The target was ADP-ribose pyrophosphatase, with the sequence: MDNPANGQFPRGVEFVCGAVIEEDDGKVLFVKSPKWSDKWVTPGGHVEPGEKILDAIVREVSEETGLKVKPVDIVSFGELINSKDFHRPAHMVYLDVYCKAPDITTLKLDGRELTAHLWVRPDEALMLNLGEGYDKTLNDFIAYKNRKG

The starting antibody Fv, numbered sequentially along each chain, was: VH: EVQLQESGPSLVKPSQTLSLTCSVTGDSISEKSHSWIRKFPGNKLEYMGYIFEDDEIQYHPSLKSRISITRDTSKNQYYLQLNSVTTEDTATYYCASGGFTVWGAGTTVTVSS VL: DIVLTQSPATLSVTPGDSVSLSCRASQSYNTNVHWYQQKSHESPRLLIKYTDVLMSGIPSRFSGSGSGTDFTLSINSVETEDFGMYFCQQTKQGRATFGGGTKLEIK

Co-folded model of the target and the binder:
Amino acid sequence: MDNPANGQFPRGVEFVCGAVIEEDDGKVLFVKSPKWSDKWVTPGGHVEPGEKILDAIVREVSEETGLKVKPVDIVSFGELINSKDFHRPAHMVYLDVYCKAPDITTLKLDGRELTAHLWVRPDEALMLNLGEGYDKTLNDFIAYKNRKG
Amino acid sequence: EVQLQESGPSLVKPSQTLSLTCSVTGDSISEKSHSWIRKFPGNKLEYMGYIFEDDEIQYHPSLKSRISITRDTSKNQYYLQLNSVTTEDTATYYCASGGFTVWGAGTTVTVSS
Amino acid sequence: DIVLTQSPATLSVTPGDSVSLSCRASQSYNTNVHWYQQKSHESPRLLIKYTDVLMSGIPSRFSGSGSGTDFTLSINSVETEDFGMYFCQQTKQGRATFGGGTKLEIK
Repeated sequence: MDNPANGQFPRGVEFVCGAVIEEDDGKVLFVKSPKWSDKWVTPGGHVEPGEKILDAIVREVSEETGLKVKPVDIVSFGELINSKDFHRPAHMVYLDVYCKAPDITTLKLDGRELTAHLWVRPDEALMLNLGEGYDKTLNDFIAYKNRKG
Repeated sequence: EVQLQESGPSLVKPSQTLSLTCSVTGDSISEKSHSWIRKFPGNKLEYMGYIFEDDEIQYHPSLKSRISITRDTSKNQYYLQLNSVTTEDTATYYCASGGFTVWGAGTTVTVSS
Repeated sequence: DIVLTQSPATLSVTPGDSVSLSCRASQSYNTNVHWYQQKSHESPRLLIKYTDVLMSGIPSRFSGSGSGTDFTLSINSVETEDFGMYFCQQTKQGRATFGGGTKLEIK
């Protein structure tokens, strides 16, 4: 059965969440994703039907990275429509959540979806080859930290 | 206090390889990131490339085919290699710490026959 | 690619004047601009990060503002040590871009 979104966006508008994961020294986690043209992105994924956003963040981060994180605040939101970086046509609405990772020693990537990781200072992360939209995520996170600091 | 100092030839002939060294004092480079920037005659600054503490490297696309950035943590040095230079590569070359926060004094390189 | 256009190219002032230096980006919303000073025979010095965050040790007479494509560096009551070149810089998608510079000189 065809989805009510036309043939260009068969999954309609997709709600996704991303995690800006900070370790104790203030570096944040980026992961390399084949689904994002081998570009650097934050961990995250779809919010499932019936699932609270913060539960989805904790679940997706655990599944993709093995990390157990503590959500702190929502720091960015936006949409991506038919991004050329993503592996299929999609209309995404996304919400980015600042999270803390008290123990990064448990990090183990899901090698099917993620092929590399970096812990990088937020201001230096803008020098990475980021997936579309992730420079906005970073700039919003940096603005958030500057207001708190 | 972290200090950076560029060194290398002041004159390079066209078609040769330009090799520069950035020596860092006052901190270890082993867990730091670093970049190279150049300033052309006429004060135009051009970012060249960036090396992260995990040795992930990003190059400016216009230079990607002929640039190499490396480091030696035991010597506390970063290196720039630019192949097949032309007179258009005449510039003052700077190394800078991550985020472009601390810059070296710069070294002027002239490419001329 | 992002092009950063700085104006004016040269600004002649008397110490004590207040001035504004302009940096216009060719595109991008929610993108920050950073400001550097380079005096004659010196290395560049970072003054302002993220549009309006003054770096430690930089005098409070310097300030930054702007959003979207229009950014400004302001110097309230220029001092003799402020003369030199000023560059804006922006990073997007793994690439840093610098403006062409504004020369601040004594009238």

All structures were predicted, and each change in binding reflects a computed assessment of the mutant's interface rather than a measurement.

The first mutant changed heavy Gln58 to Gly, heavy Gly99 to Ala and light Gly94 to Asn. Heavy Gln58 had rested against target Leu128, heavy Gly99 had grazed Glu124, and light Gly94 had formed main-chain hydrogen bonds with Leu126 and Leu128. With these substitutions in place, the target was predicted to be engaged less well than by the parent sequence. Heavy Ala99 met Asp123 and light Asn94 met Leu128 and Asn129, but heavy Gly58 made no stable contact. The lost main-chain bonds, and that between heavy Tyr50 and target Glu124, may have contributed.

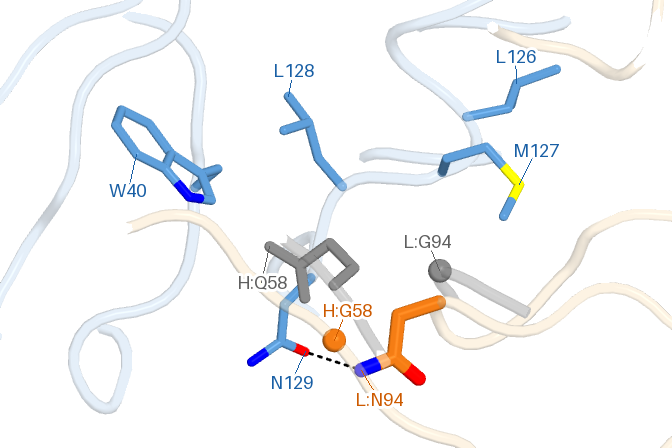
Light Gly94 to Asn and heavy Gln58 to Gly near target Leu126 to Asn129, with old side chains gray, new ones orange and target residues blue. In every panel, a dashed line is a polar contact in that particular model; a bond that most other predictions lack is treated as absent in the text.

Light Lys49, a framework residue salt-bridged to target Asp123, was next changed to Leu. The binder bearing this substitution was predicted to engage the target less tightly than the parent sequence did. Leucine made no lasting contact, and heavy Tyr50 again lost its bond to Glu124. A new bond from light Tyr50 to the Asp123 backbone apparently could not replace the charge pair.

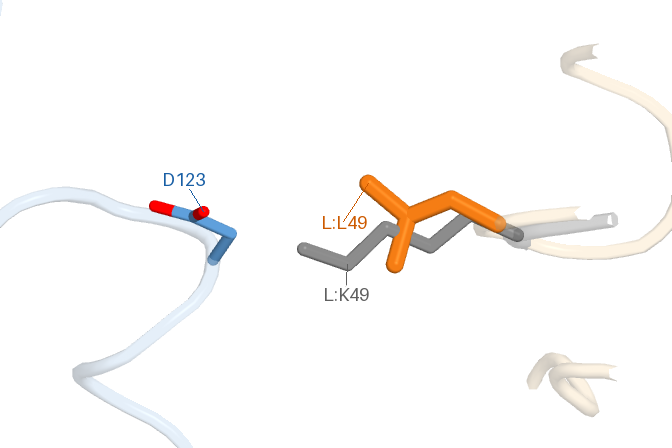
Light Lys49 to Leu beside target Asp123.

In CDR-H2, heavy Asp54, which lay against target Leu118, was changed to Asn. Our calculations indicated that this favored complex formation, and the mutant became the parent sequence. Asparagine kept the Leu118 contact and hydrogen-bonded to the His117 backbone, while the heavy Glu31 backbone gained a bond to Lys27. Unlike a carboxylate, an amide can donate a hydrogen bond and is fairly easy to bury beside a leucine, which probably explains the gain.

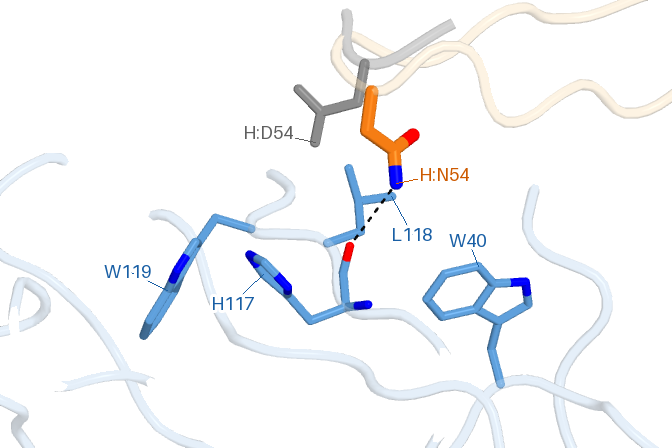
Heavy Asp54 to Asn beside target His117 and Leu118.

The next mutant combined heavy Gln58 to Thr, heavy Gly98 to His and light Asn32 to Ser. The original residues had only brushed the target, at Met127 to Asn129, Glu124 and Asn139, respectively. For this combination, predicted binding was about steady, and the parent sequence was retained. Heavy Thr58 bonded to the Met127 backbone, heavy His98 remained marginal and light Ser32 had no stable contact. These changes may have been individually small or may have cancelled.

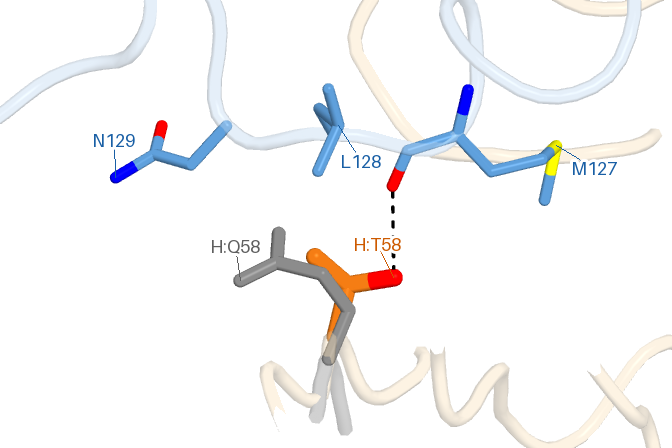
Heavy Gln58 to Thr beside target Met127, Leu128 and Asn129.

Heavy Glu53 to Gln was then tested with light Asn30 to Leu and light Gly94 to Asn. These positions had supplied, respectively, a salt bridge to target Lys27, a hydrogen bond to Asn139 and main-chain bonds to Leu126 and Leu128. In essence, the substitutions left predicted binding as it was, and they were not kept. Heavy Gln53 bonded to the Trp119 backbone, light Leu30 met Lys136, and light Asn94 preserved the Leu126 bond. New contacts plausibly offset the losses, which included the bond from heavy Asn54 to His117.

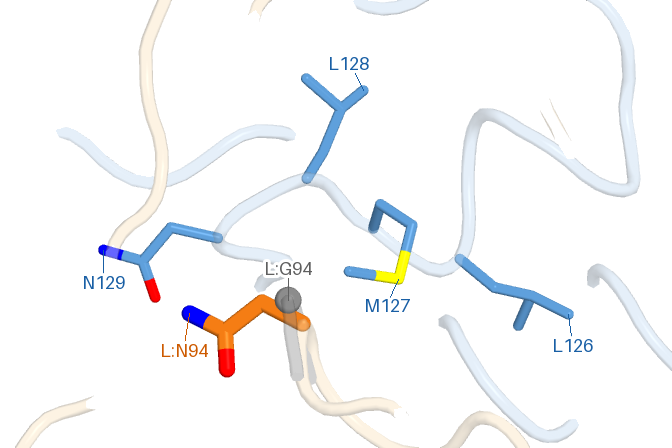
Light Gly94 to Asn beside target Leu126 to Asn129.

Another mutant joined heavy Phe52 to Tyr, heavy Asn54 to Asp and light Asn30 to Leu. Heavy Phe52 had nestled among target Leu118, Val120, Met127 and Leu128, while the asparagines had bonded to His117 and Asn139. With these substitutions in place, predicted engagement was far worse than with the parent sequence. The complex could not be modelled reliably, so no new contacts could be assigned. A hydroxyl may be costly in that hydrophobic patch, but its effect was not isolated.

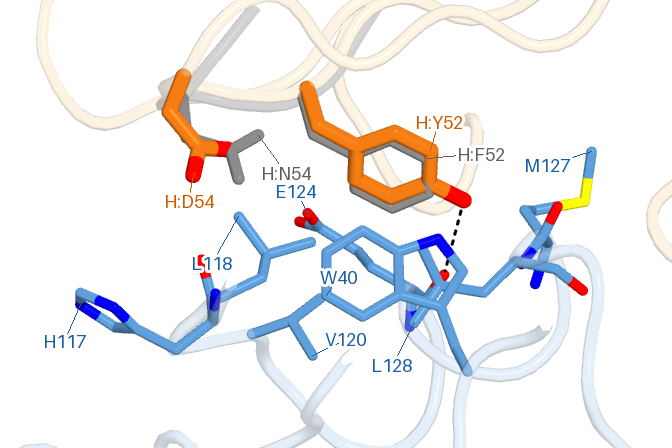
Heavy Phe52 to Tyr and heavy Asn54 to Asp near target His117, Leu118, Val120, Met127 and Leu128.

Light Ala96, which touched target Met127 from CDR-L3, was changed to Lys. The binder bearing this substitution was predicted to engage the target far less tightly than the parent sequence did. Lysine still touched Met127, and light Gln93 lost its bond to Asp135. The contacts hardly explain so large a drop, which may reflect confinement of a long, charged side chain beside methionine.

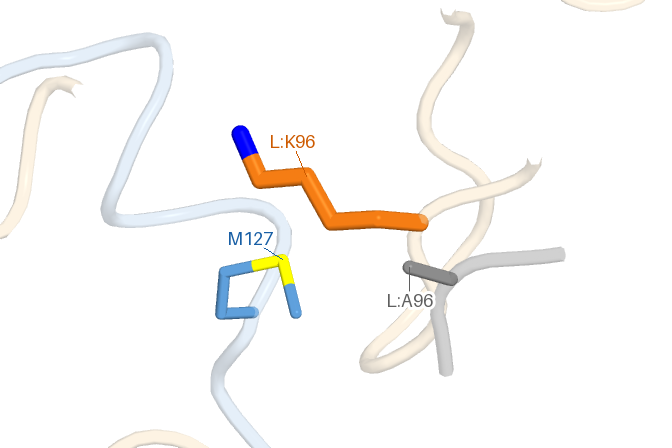
Light Ala96 to Lys beside target Met127.

Heavy Asn54 to Asp and light Asn30 to Leu were next combined with light Lys92 to Phe. The asparagines had bonded to target His117 and Asn139, whereas the lysine had only skimmed Leu126 and Asp135. For this mutant, computed binding was lower than for the parent sequence. Light Phe92 settled against Asp135, but the asparagines' bonds disappeared, as did those from heavy Tyr50 to Glu124 and light Gln93 to Asp135. The polar losses probably outweighed the aromatic contact.

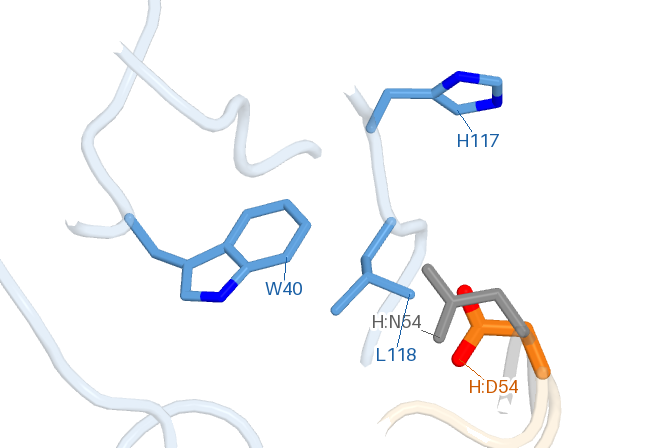
Heavy Asn54 to Asp beside target Trp40, His117 and Leu118.

Heavy Glu31, whose backbone bonded to target Lys27, was changed to Leu. This basically left predicted binding unchanged, and the parent sequence stood. Leucine only grazed Lys27, while light Tyr50 gained a bond to Asp123, suggesting that the original contact was dispensable or readily compensated.

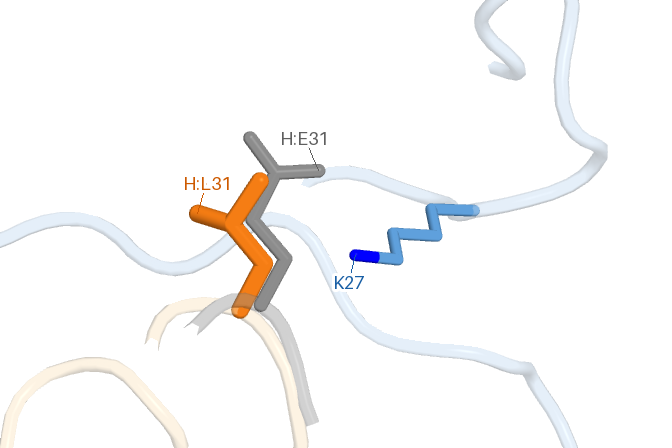
Heavy Glu31 to Leu beside target Lys27.

A further mutant carried light Asn32 to Tyr, light Lys92 to Trp and light Gln93 to Asp. The asparagine had scarcely reached target Asn139 and the lysine had skimmed Leu126 and Asp135, while the glutamine had touched Leu130 and bonded to Asp135. Our calculations indicated that the combination favored complex formation, and it became the parent sequence. Light Tyr32 lay along Asn139, Ile142 and Ala143, bonding to the backbones of Asn139 and Ala143, and light Thr31 gained a bond to Asn139. Light Trp92 rested on Asp135, to which the light Asp93 backbone bonded. Broader aromatic coverage of this helical surface probably helped, although no substitution could be credited alone.

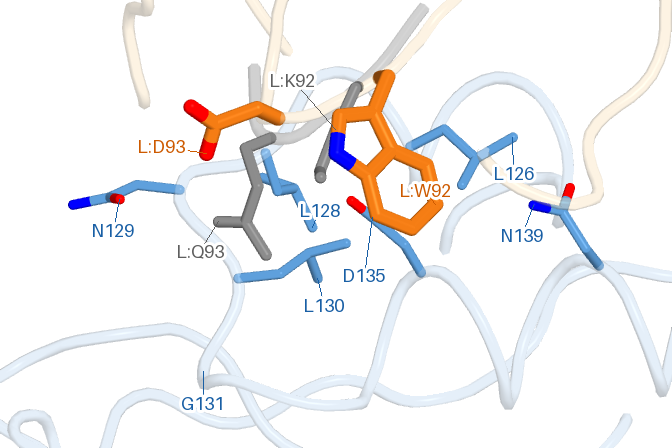
Light Gln93 to Asp and light Lys92 to Trp near target Leu126, Leu130, Asp135 and Asn139.

On this background, heavy Glu53, the salt-bridge partner of target Lys27, was changed to Gln alone. With glutamine in place, the target was predicted to be engaged about as well as by the parent sequence, which was retained. Heavy Gln53 touched Leu118 and bonded to the Trp119 backbone, while heavy Asn54 lost its His117 bond. One way of gripping this strand seemed to replace another.

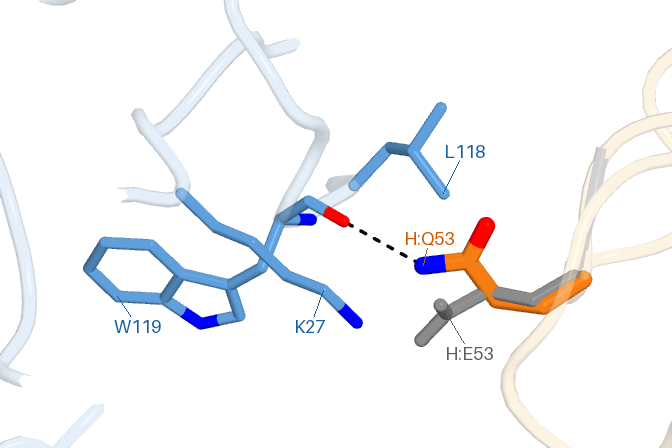
Heavy Glu53 to Gln beside target Lys27, Leu118 and Trp119.

Within CDR-L3, light Thr91 to Asn, light Gly94 to Asn and light Ala96 to Val were introduced together. The threonine had contacted target Leu126 and Met127, the glycine had brushed Leu126 to Leu128, and the alanine had touched Met127. The binder bearing these substitutions was predicted to engage the target less tightly than the parent sequence did. All the new residues touched Met127, and light Asn91 and Asn94 bonded to the Asp123 and Leu128 backbones, respectively. These contacts did not explain the decline, though crowding around Met127 was possible.

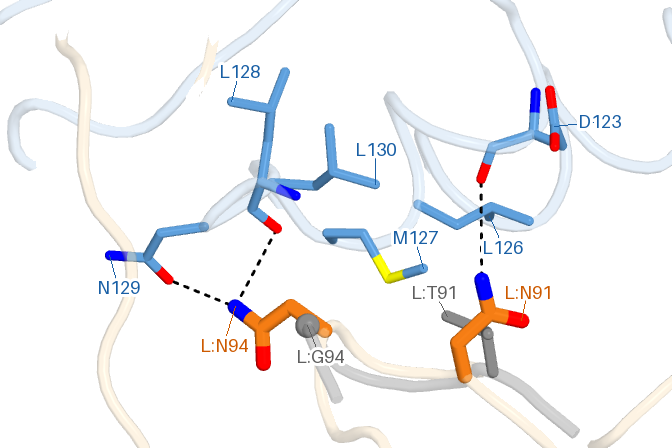
Light Gly94 to Asn and light Thr91 to Asn near target Asp123, Leu126, Met127 and Leu128.

Light Tyr50, which leaned on target Asp123 and Ile142 from CDR-L2, was changed to Arg. Our calculations indicated that this disfavored complex formation relative to the parent sequence. Arginine kept the Ile142 contact but formed no salt bridge with Asp123, and light Thr31 and Tyr32 lost their hydrogen bonds to the target helix. The ring may therefore have helped to position its neighbors.

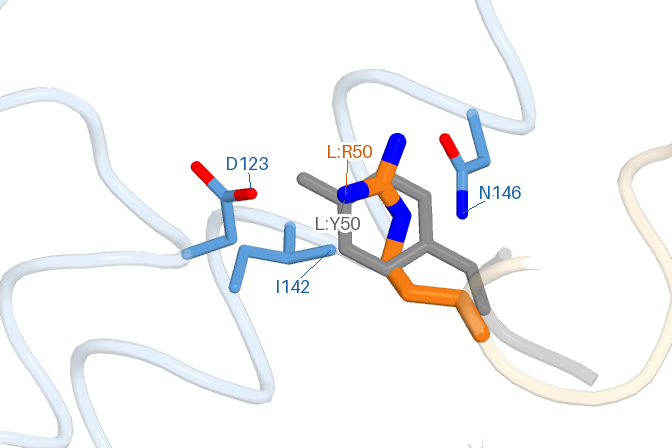
Light Tyr50 to Arg beside target Asp123, Ile142 and Asn146.

Light Thr91, in contact with target Leu126 and Met127, was then changed to Asn alone. For this substitution, predicted binding was roughly steady, and the parent sequence was kept. Asparagine preserved those contacts and bonded to Asp123, but light Tyr32 traded its bonds to Asn139 and Ala143 for bonding to Asp123, apparently an even exchange. The earlier decline thus probably involved light Asn94, light Val96 or the combination of substitutions.

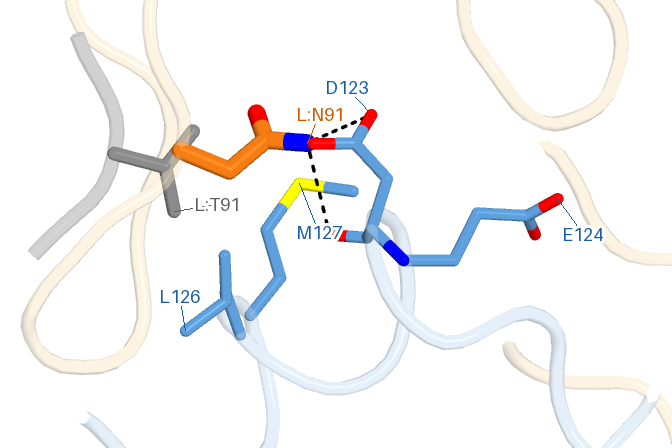
Light Thr91 to Asn beside target Asp123, Leu126 and Met127.

Heavy Phe100 in CDR-H3, by then only grazing target Met127, was changed to Tyr. The net effect was to reduce predicted binding below that of the parent sequence. Tyrosine likewise scarcely reached Met127, while light Thr31 and Tyr32 lost their bonds to Asn139. The local contacts offered no explanation, although the hydroxyl may have disturbed the light chain indirectly.

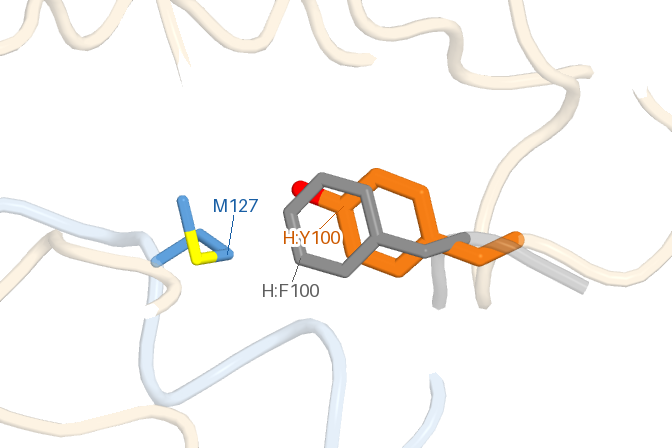
Heavy Phe100 to Tyr beside target Met127.

The best design therefore carried heavy Asp54 to Asn, light Asn32 to Tyr, light Lys92 to Trp and light Gln93 to Asp. It was predicted to bind far better than the starting Fv, through a confidently modelled interface.

Its sequence was: VH: EVQLQESGPSLVKPSQTLSLTCSVTGDSISEKSHSWIRKFPGNKLEYMGYIFENDEIQYHPSLKSRISITRDTSKNQYYLQLNSVTTEDTATYYCASGGFTVWGAGTTVTVSS VL: DIVLTQSPATLSVTPGDSVSLSCRASQSYNTYVHWYQQKSHESPRLLIKYTDVLMSGIPSRFSGSGSGTDFTLSINSVETEDFGMYFCQQTWDGRATFGGGTKLEIK

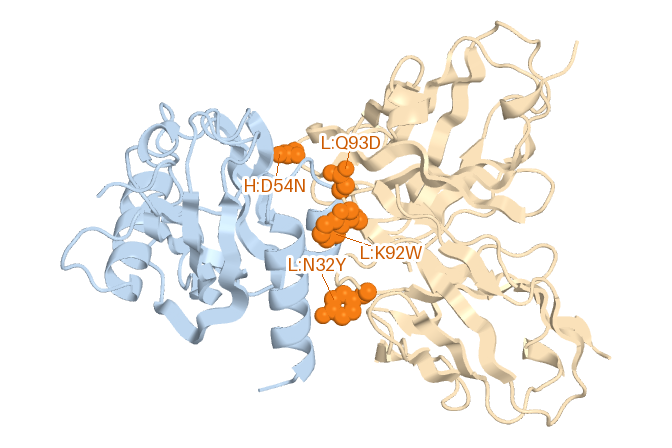
The final complex, with the target pale blue, the binder pale orange and side chains differing from the start as orange spheres.

Overall, the predictions favored a binder that surrounded target Met127 with aromatic residues at heavy 47, 50 and 52 and compact ones at light 91 and 96. Polar contacts flanked this center, with heavy Ser33 and Tyr50 bonding to Glu124, a positive charge at light 49 pairing with Asp123, and a neutral amide at heavy 54 facing the His117 backbone. Light Tyr32, Trp92 and Asp93 were favored as a set against the helical surface from Asp135 to Ala143, alongside the ring of light Tyr50. Leucine at heavy 31, glutamine at heavy 53 and asparagine at light 91 were tolerated without gain. The predictions argued against leucine at light 49, arginine at light 50, tyrosine at heavy 100 and especially lysine at light 96. Tyrosine at heavy 52 and joint enlargement of light 94 and 96 were also suspect, although tested only with other substitutions.